# Shaping a nanobody against a UPF0033 domain

Target, a bacterial UPF0033 domain-containing protein: MADSTADTHLQTLDARGLHCPLPLLRTKLKLAGMSAGEQLEVLASDAGAWGDIPAYLALSDHALVSREETPEGDYRFVIKALCEEDPS

Starting nanobody, numbered sequentially: QVQLQESGGGLVQPGGSLRLSCAASGRLSSIYADSWFRQAPGKEREFVATAFSDIPHVFYADSVQGRFTVSRDNAKNTVYLQMNSLKPEDTAVYYCAIFDLLEPEEEYEYWGQGTQVTVSS

Backbone model:
């Protein structure tokens, strides 16, 4: 049986080793090129990213699916890209 | 290519205010980030604030949140850093930077030369 209902396009952005503002900047850039419903995993190590990425997402049309600290002490975010509403 | 010119630094007493300016010349893409950084003597460069060209919200370092405000005059292609309630710990050289996000194979970071801010009695 194929898992056809899990048609999500998970991509990974590895921003570990980058310092503020680069993890946020790279996350924003990557999401801008993604289609609605696709998912992005972001890996970061800078302590500022823990708060900054969710704060940016709260202001965007994108959704934070999960935020966790890995066993290695890095941070992992899963983000669902949404289309921007255009009331034109 | 983008050139940045900072101004507005100076000597101020604790509790005082300064407004820094960063005037950009040259061609900017439609998607870029304006950022302020600072570096105190003997310390690593520290992030202060960043504003994106396509989002009205500004991200601030915890150490300056509530005291510093970024604004932009699009007609002059200039970004400002309003610094209020200044403390001796804010003493540093302040740099503006622009990150142009549409041309990844060319230089995408542009930096000013810095302007000195000194907070002391």
């Amino acid at each position: 049986m194929a898992d056809s209902t899990a048609d999500t396009h998970l991509q990974t952005l590895d921003a570990r080793g980058l310092h503020c503002p680069l993890p946020l900047l790279r996350t924003k850039l990557k999401l801008a090129g993604m289609s609605a419903g696709e998912q992005l995993e972001v890996l970061a190590s800078d302590a500022g990213a823990w708060g900054d990425i969710p704060a940016y997402l709260a202001l965007s049309d994108h959704a934070l699916v999960s935020r966790e600290e890995t066993p290695e002490g890095d941070y992992r975010f899963v983000i669902k890209a949404l289309c921007e509403e255009d009331p034109s | 290519q983008v050139q940045l010119q900072e101004s507005g630094g100076g000597l101020v007493q604790p509790g005082g205010s300064l407004r820094l300016s960063c005037a950009a010349s040259g061609r900017l893409s439609s998607i870029y980030a304006d950022s302020w950084f600072r570096q105190a003597p003997g310390k690593e460069r520290e992030f202060v604030a960043t504003a994106f060209s396509d989002i009205p919200h500004v991200f601030y370092a915890d150490s300056v949140q509530g005291r510093f405000t970024v604004s932009r005059d699009n007609a002059k292609n200039t970004v400002y850093l309003q610094m209020n309630s200044l403390k001796p710990e804010d003493t540093a050289v302040y740099y503006c930077a622009i990150f142009d996000l549409l041309e990844p194979e060319e230089e995408y970071e542009y930096w000013g030369q810095g302007t000195q801010v000194t907070v002391s009695s």

The target site is largely helical, with exposed leucines (L22, L24, L25, L29, L59), A55, Y56 and the charged R26, K28 and D52, beside loop residues H19, C20 and P21. Every structure and binding outcome here is a computational prediction, not a measurement.

Each step mutates the working design, initially the starting nanobody.

## 1. F59I, L101I

Q: Hypothetically, would F59I with L101I make binding worse or better?

A: Neither, by prediction. In CDR2, residue 59 trades target L24 for C20 and D52. In CDR3, isoleucine keeps leucine's contacts with target L25 and L29, and nearby P104 reaches L29. A salt bridge also links binder E107 to target R26. The working design stays.

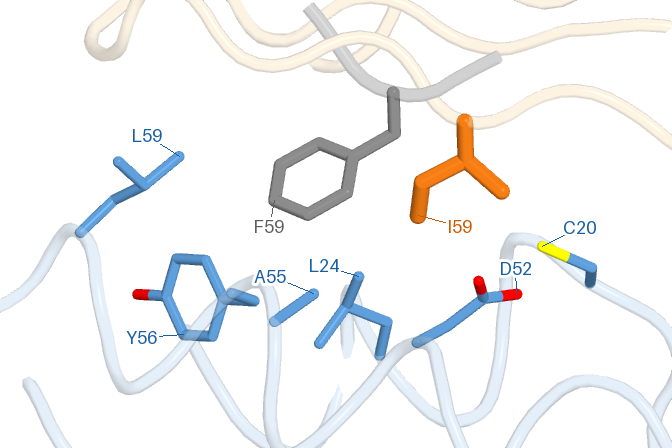
F59I near target C20, L24 and D52, with the old side chain gray, the new orange and target residues blue. Here and below, any dashes link polar atoms that lie close in one sampled model; some don't hold up in repeat predictions, and the text doesn't count them.

## 2. T50V, I55W, F59Y

Q: Is the T50V, I55W, F59Y variant likely to gain or lose affinity?

A: Likely to lose it, so it is dropped. These CDR2 positions originally touch target P21, Y56 and L24, respectively. The variant has no reliable modelled pose, leaving the cause unclear.

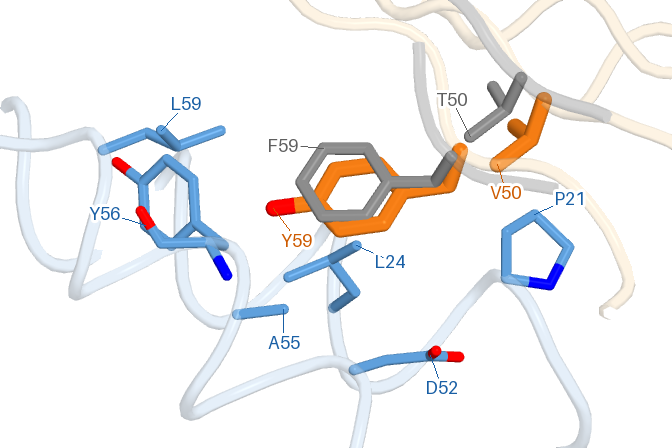
F59Y and T50V near target P21, L24 and Y56.

## 3. F52Y

Q: Suppose F52Y were introduced. What would happen to binding?

A: Probably little change, and it is not kept. In CDR2, F52 lies against target L24, L25 and K28. Tyrosine holds both leucines, loses K28, adds P21 and hydrogen-bonds to D52. These exchanges may cancel out.

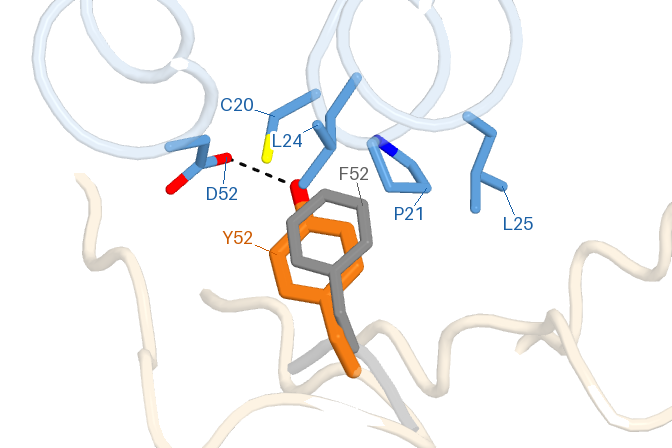
F52Y among target P21, L24, L25 and D52.

## 4. P104E

Q: If you tried P104E, what would you anticipate?

A: Essentially no change in predicted binding. This CDR3 proline has no consistent contact, whereas glutamate forms a salt bridge with target K30. An exposed charge pair may barely repay the water it displaces. Proline stays.

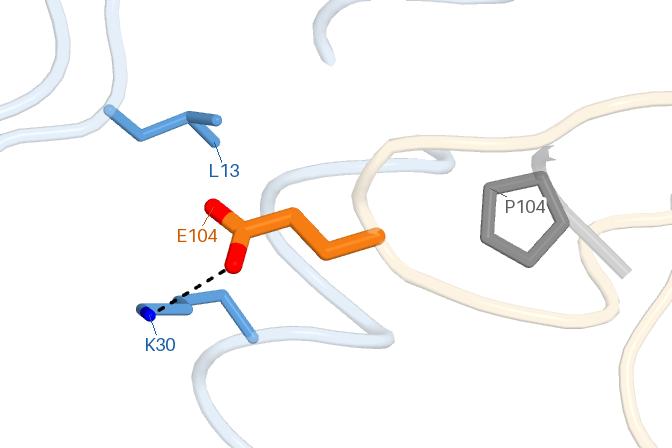
P104E beside target K30.

## 5. F52R, D54T, F59G

Q: Would F52R, D54T and F59G together make binding worse or better?

A: Much worse, in the model, and they are discarded. No dependable pose emerges. The mutations remove two rings from target L24 and the CDR2 salt bridge between binder D54 and target K28. Arginine might also repel that lysine.

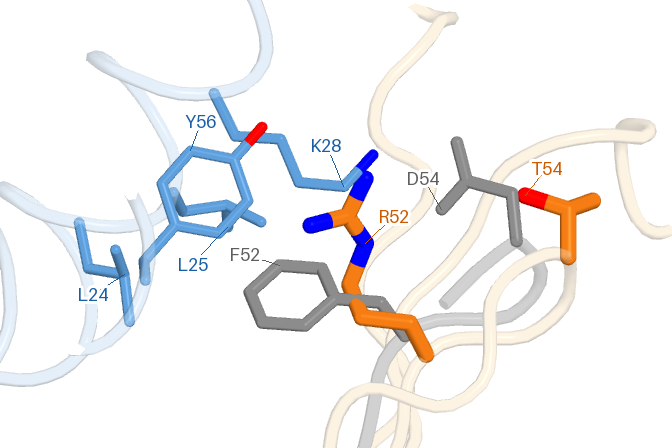
F52R and D54T near target L24, L25 and K28, with the variant laid onto the earlier pose.

## 6. I55W

Q: Is I55W likely to gain or lose affinity?

A: Likely neither, so isoleucine stays. Tryptophan retains the contact with target Y56 and extends to L59. Since it is tolerated alone, the decline in step 2 presumably involves the other mutations.

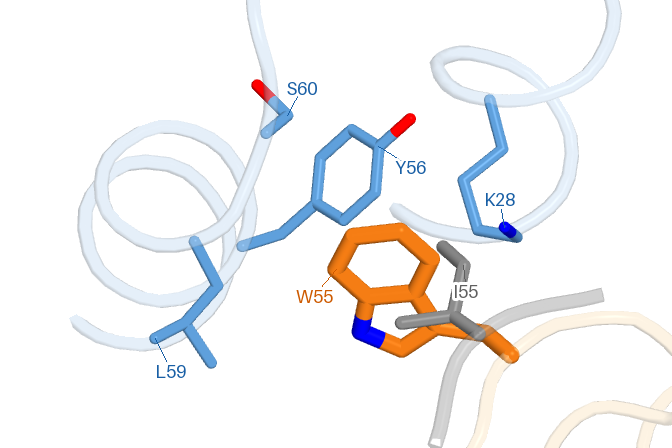
I55W beside target Y56 and L59.

## 7. I55G, F59L, F99S

Q: Suppose I55G, F59L and F99S were introduced. What would happen?

A: Probably little change in binding, and none is adopted. Glycine lets go of target Y56, residue 59 moves from L24 to C20, P21 and D52, and CDR3 serine only grazes L22 and L25, where F99 packed against L25. The nanobody shifts, perhaps compensating: its I31, A33 and H57 now meet target L29, L25 and A55, respectively.

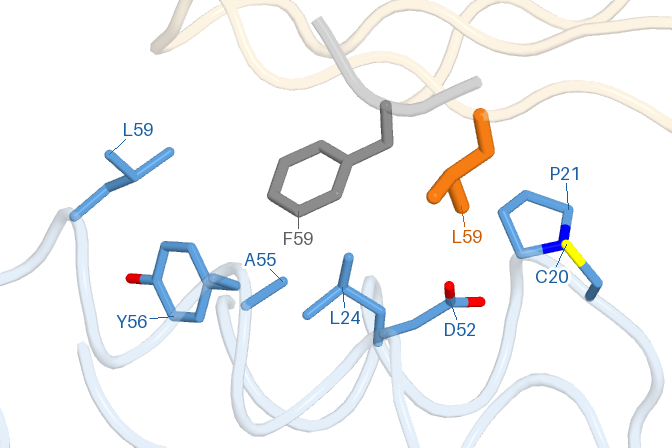
F59L near target C20, P21, L24 and D52.

## 8. F52W, D54Y, F59Y

Q: What would you anticipate from F52W, D54Y and F59Y?

A: A predicted decline, so the working design stands. The pose is too uncertain to read. Larger rings might crowd target L24 and L25, and tyrosine cannot replace D54's charge pairing with target K28.

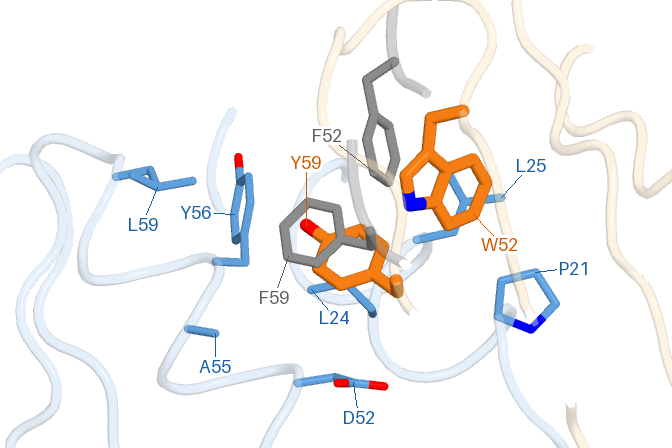
F59Y and F52W near target L24, L25 and Y56.

## 9. F99Y, L101M

Q: Hypothetically, would F99Y with L101M make binding worse or better?

A: Better, by prediction, and both enter the working design. Tyrosine extends residue 99's reach from target L25 to P21 and L22, while flexible methionine maintains contact with L25 and L29. Broader nonpolar coverage may explain the gain, though neither mutation is isolated. The E107 bridge to target R26 appears too, but it also does in the neutral steps 1, 3, 4 and 6.

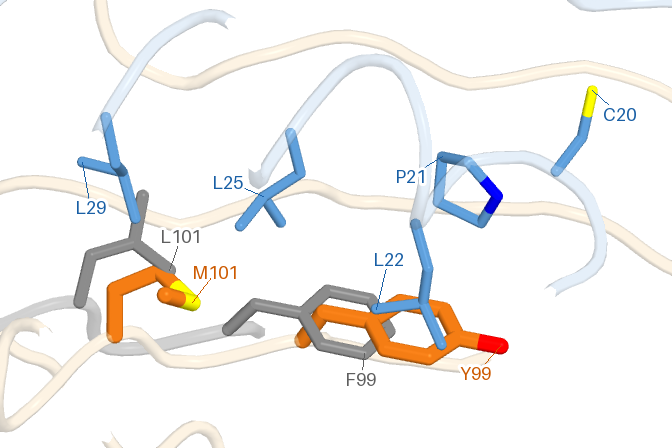
F99Y and L101M near target P21, L22, L25 and L29.

## 10. F59W

Q: Is F59W likely to gain or lose affinity?

A: Likely to gain, and it is carried forward. F59 now touches target L24, D52 and Y56. Tryptophan keeps all three, adds L59 and hydrogen-bonds to the D52 backbone. Its broad ring and NH donor seem to suit this partly polar surface.

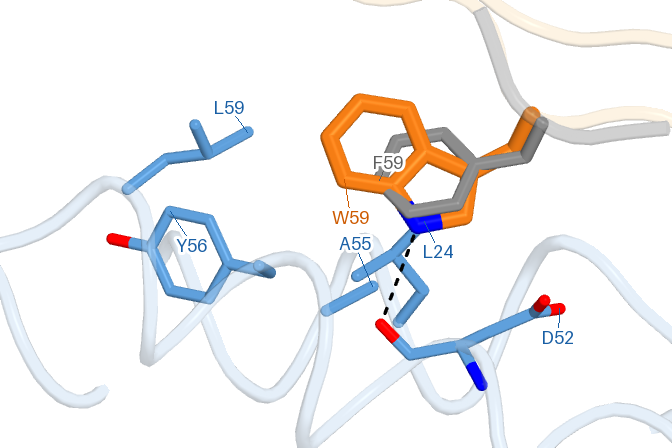
F59W among target L24, D52, Y56 and L59.

## 11. W59F, Y108L

Q: Suppose W59F and Y108L were introduced. What would happen to binding?

A: It would probably weaken sharply, so both are rejected. Phenylalanine gains target A55 but gives up L59 and the D52 hydrogen bond, undoing step 10. CDR3 residue 108 has no stable contact before or after, so contacts cannot explain any share it has.

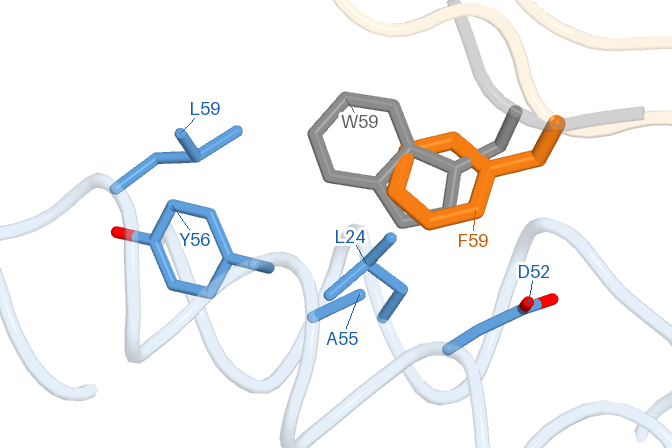
W59F near target D52, A55 and L59.

## 12. H57F, Y99F

Q: If you tried H57F with Y99F, what would you anticipate?

A: A steep predicted decline, and neither is kept. In CDR2, residue 57 spreads from target L59 to L24, A55 and Y56, while residue 99 swaps L25 for P21. The pose moves: framework F37 and F47 lose target P21, and W59 loses L24. New contacts elsewhere apparently cannot compensate.

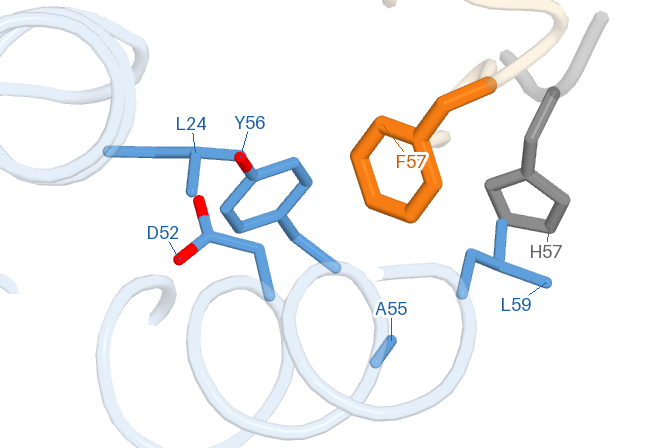
H57F near target L24, A55, Y56 and L59.

## 13. F52G, P104K

Q: Would F52G with P104K make binding worse or better?

A: Far worse, in the model, and both are dropped. No trustworthy pose results. Glycine removes the ring covering target L24, L25 and K28, a plausible cause, although lysine also puts a charge where proline brushed target L29.

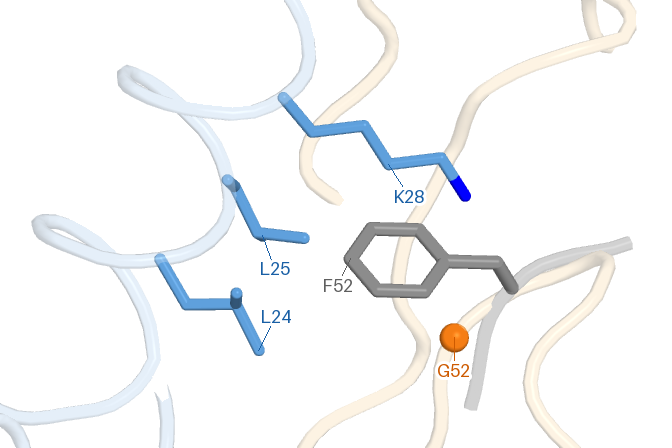
F52G beside target L24, L25 and K28.

## 14. I31L, S35G, Y108F

Q: Is the I31L, S35G, Y108F variant likely to gain or lose affinity?

A: Likely to gain, and all three join the working design. The two CDR1 positions give up faint contacts with target K28 and P21. F108 settles against target P21, L22 and L25, which Y108 did not engage. Binder E106 gains a backbone hydrogen bond to target R26, while M101 leaves L25. Losing the hydroxyl may help the ring bury itself, and glycine may make room, but their contributions are not separated.

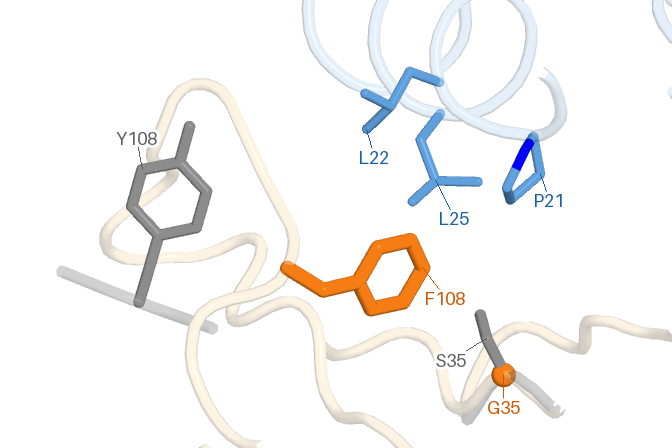
Y108F and S35G near target P21, L22 and L25.

## 15. Y99Q, E106Q, E107L

Q: Suppose Y99Q, E106Q and E107L were introduced into CDR3. What would happen?

A: Binding would probably weaken greatly, so the working design stays. Q99 still touches target L25, but without a ring. Q106 loses the hydrogen bond to target R26, while residue 107 goes from skimming L22 to packing against L22 and R26. Removing two negative charges near that arginine may be costly.

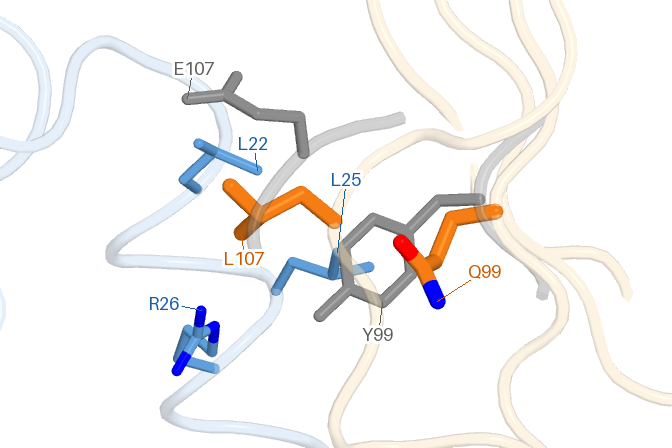
Y99Q and E107L near target L22, L25 and R26.

## 16. A33F, F52M, Y99Q

Q: What would you anticipate from A33F, F52M and Y99Q?

A: A large predicted decline, and they are set aside. In CDR1, F33 adds target K28 to alanine's L25 contact. M52 exchanges L25 for Y56, Q99 hardly reaches L25, and P104 loses L29. Poorer coverage of target L25 by residues 52 and 99 may be responsible.

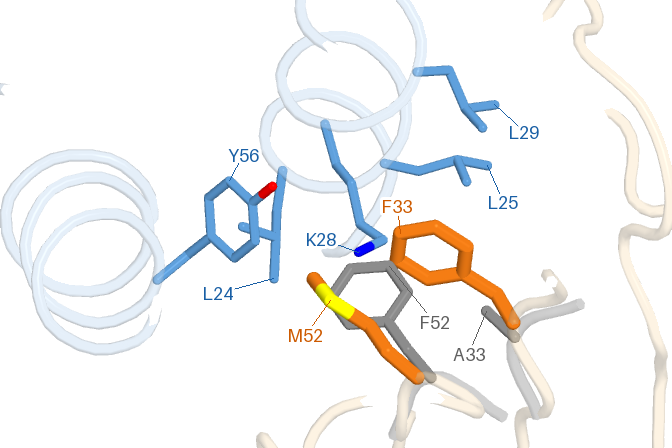
F52M and A33F near target L24, L25, K28 and Y56.

## What the target wants

The best design carries I31L, S35G, F59W, F99Y, L101M and Y108F. It has a confidently modelled interface and is predicted to bind far better than the start.

Final sequence: QVQLQESGGGLVQPGGSLRLSCAASGRLSSLYADGWFRQAPGKEREFVATAFSDIPHVWYADSVQGRFTVSRDNAKNTVYLQMNSLKPEDTAVYYCAIYDMLEPEEEFEYWGQGTQVTVSS

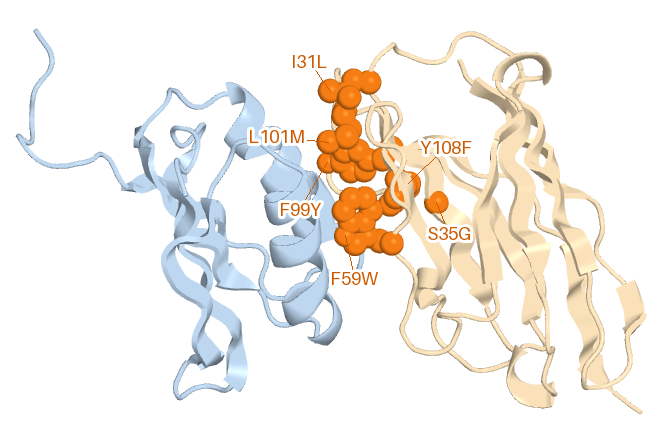
The final complex, with the target pale blue, the binder pale orange and mutated side chains as orange spheres.

The predictions favor aromatic coverage of the target's proline and leucines: binder F37 and F47 on P21, F52 on L24 and L25, Y99 on L25, and F108 on P21, L22 and L25. Tryptophan at 59, combining packing with a hydrogen bond to the target D52 backbone, is the only gain traced to a single mutation.

Around this core, the favored design places nonpolar M101 and P104 on target L29, acidic D54 opposite K28, and E106 beside R26. Position 55 tolerates varied sizes.

The models argue against combinations that remove the ring at 52, put glutamine at 99, strip the acidic residues or pull the framework off target P21, though each warning rests on grouped mutations. An extra contact or salt bridge alone does not ensure better predicted binding.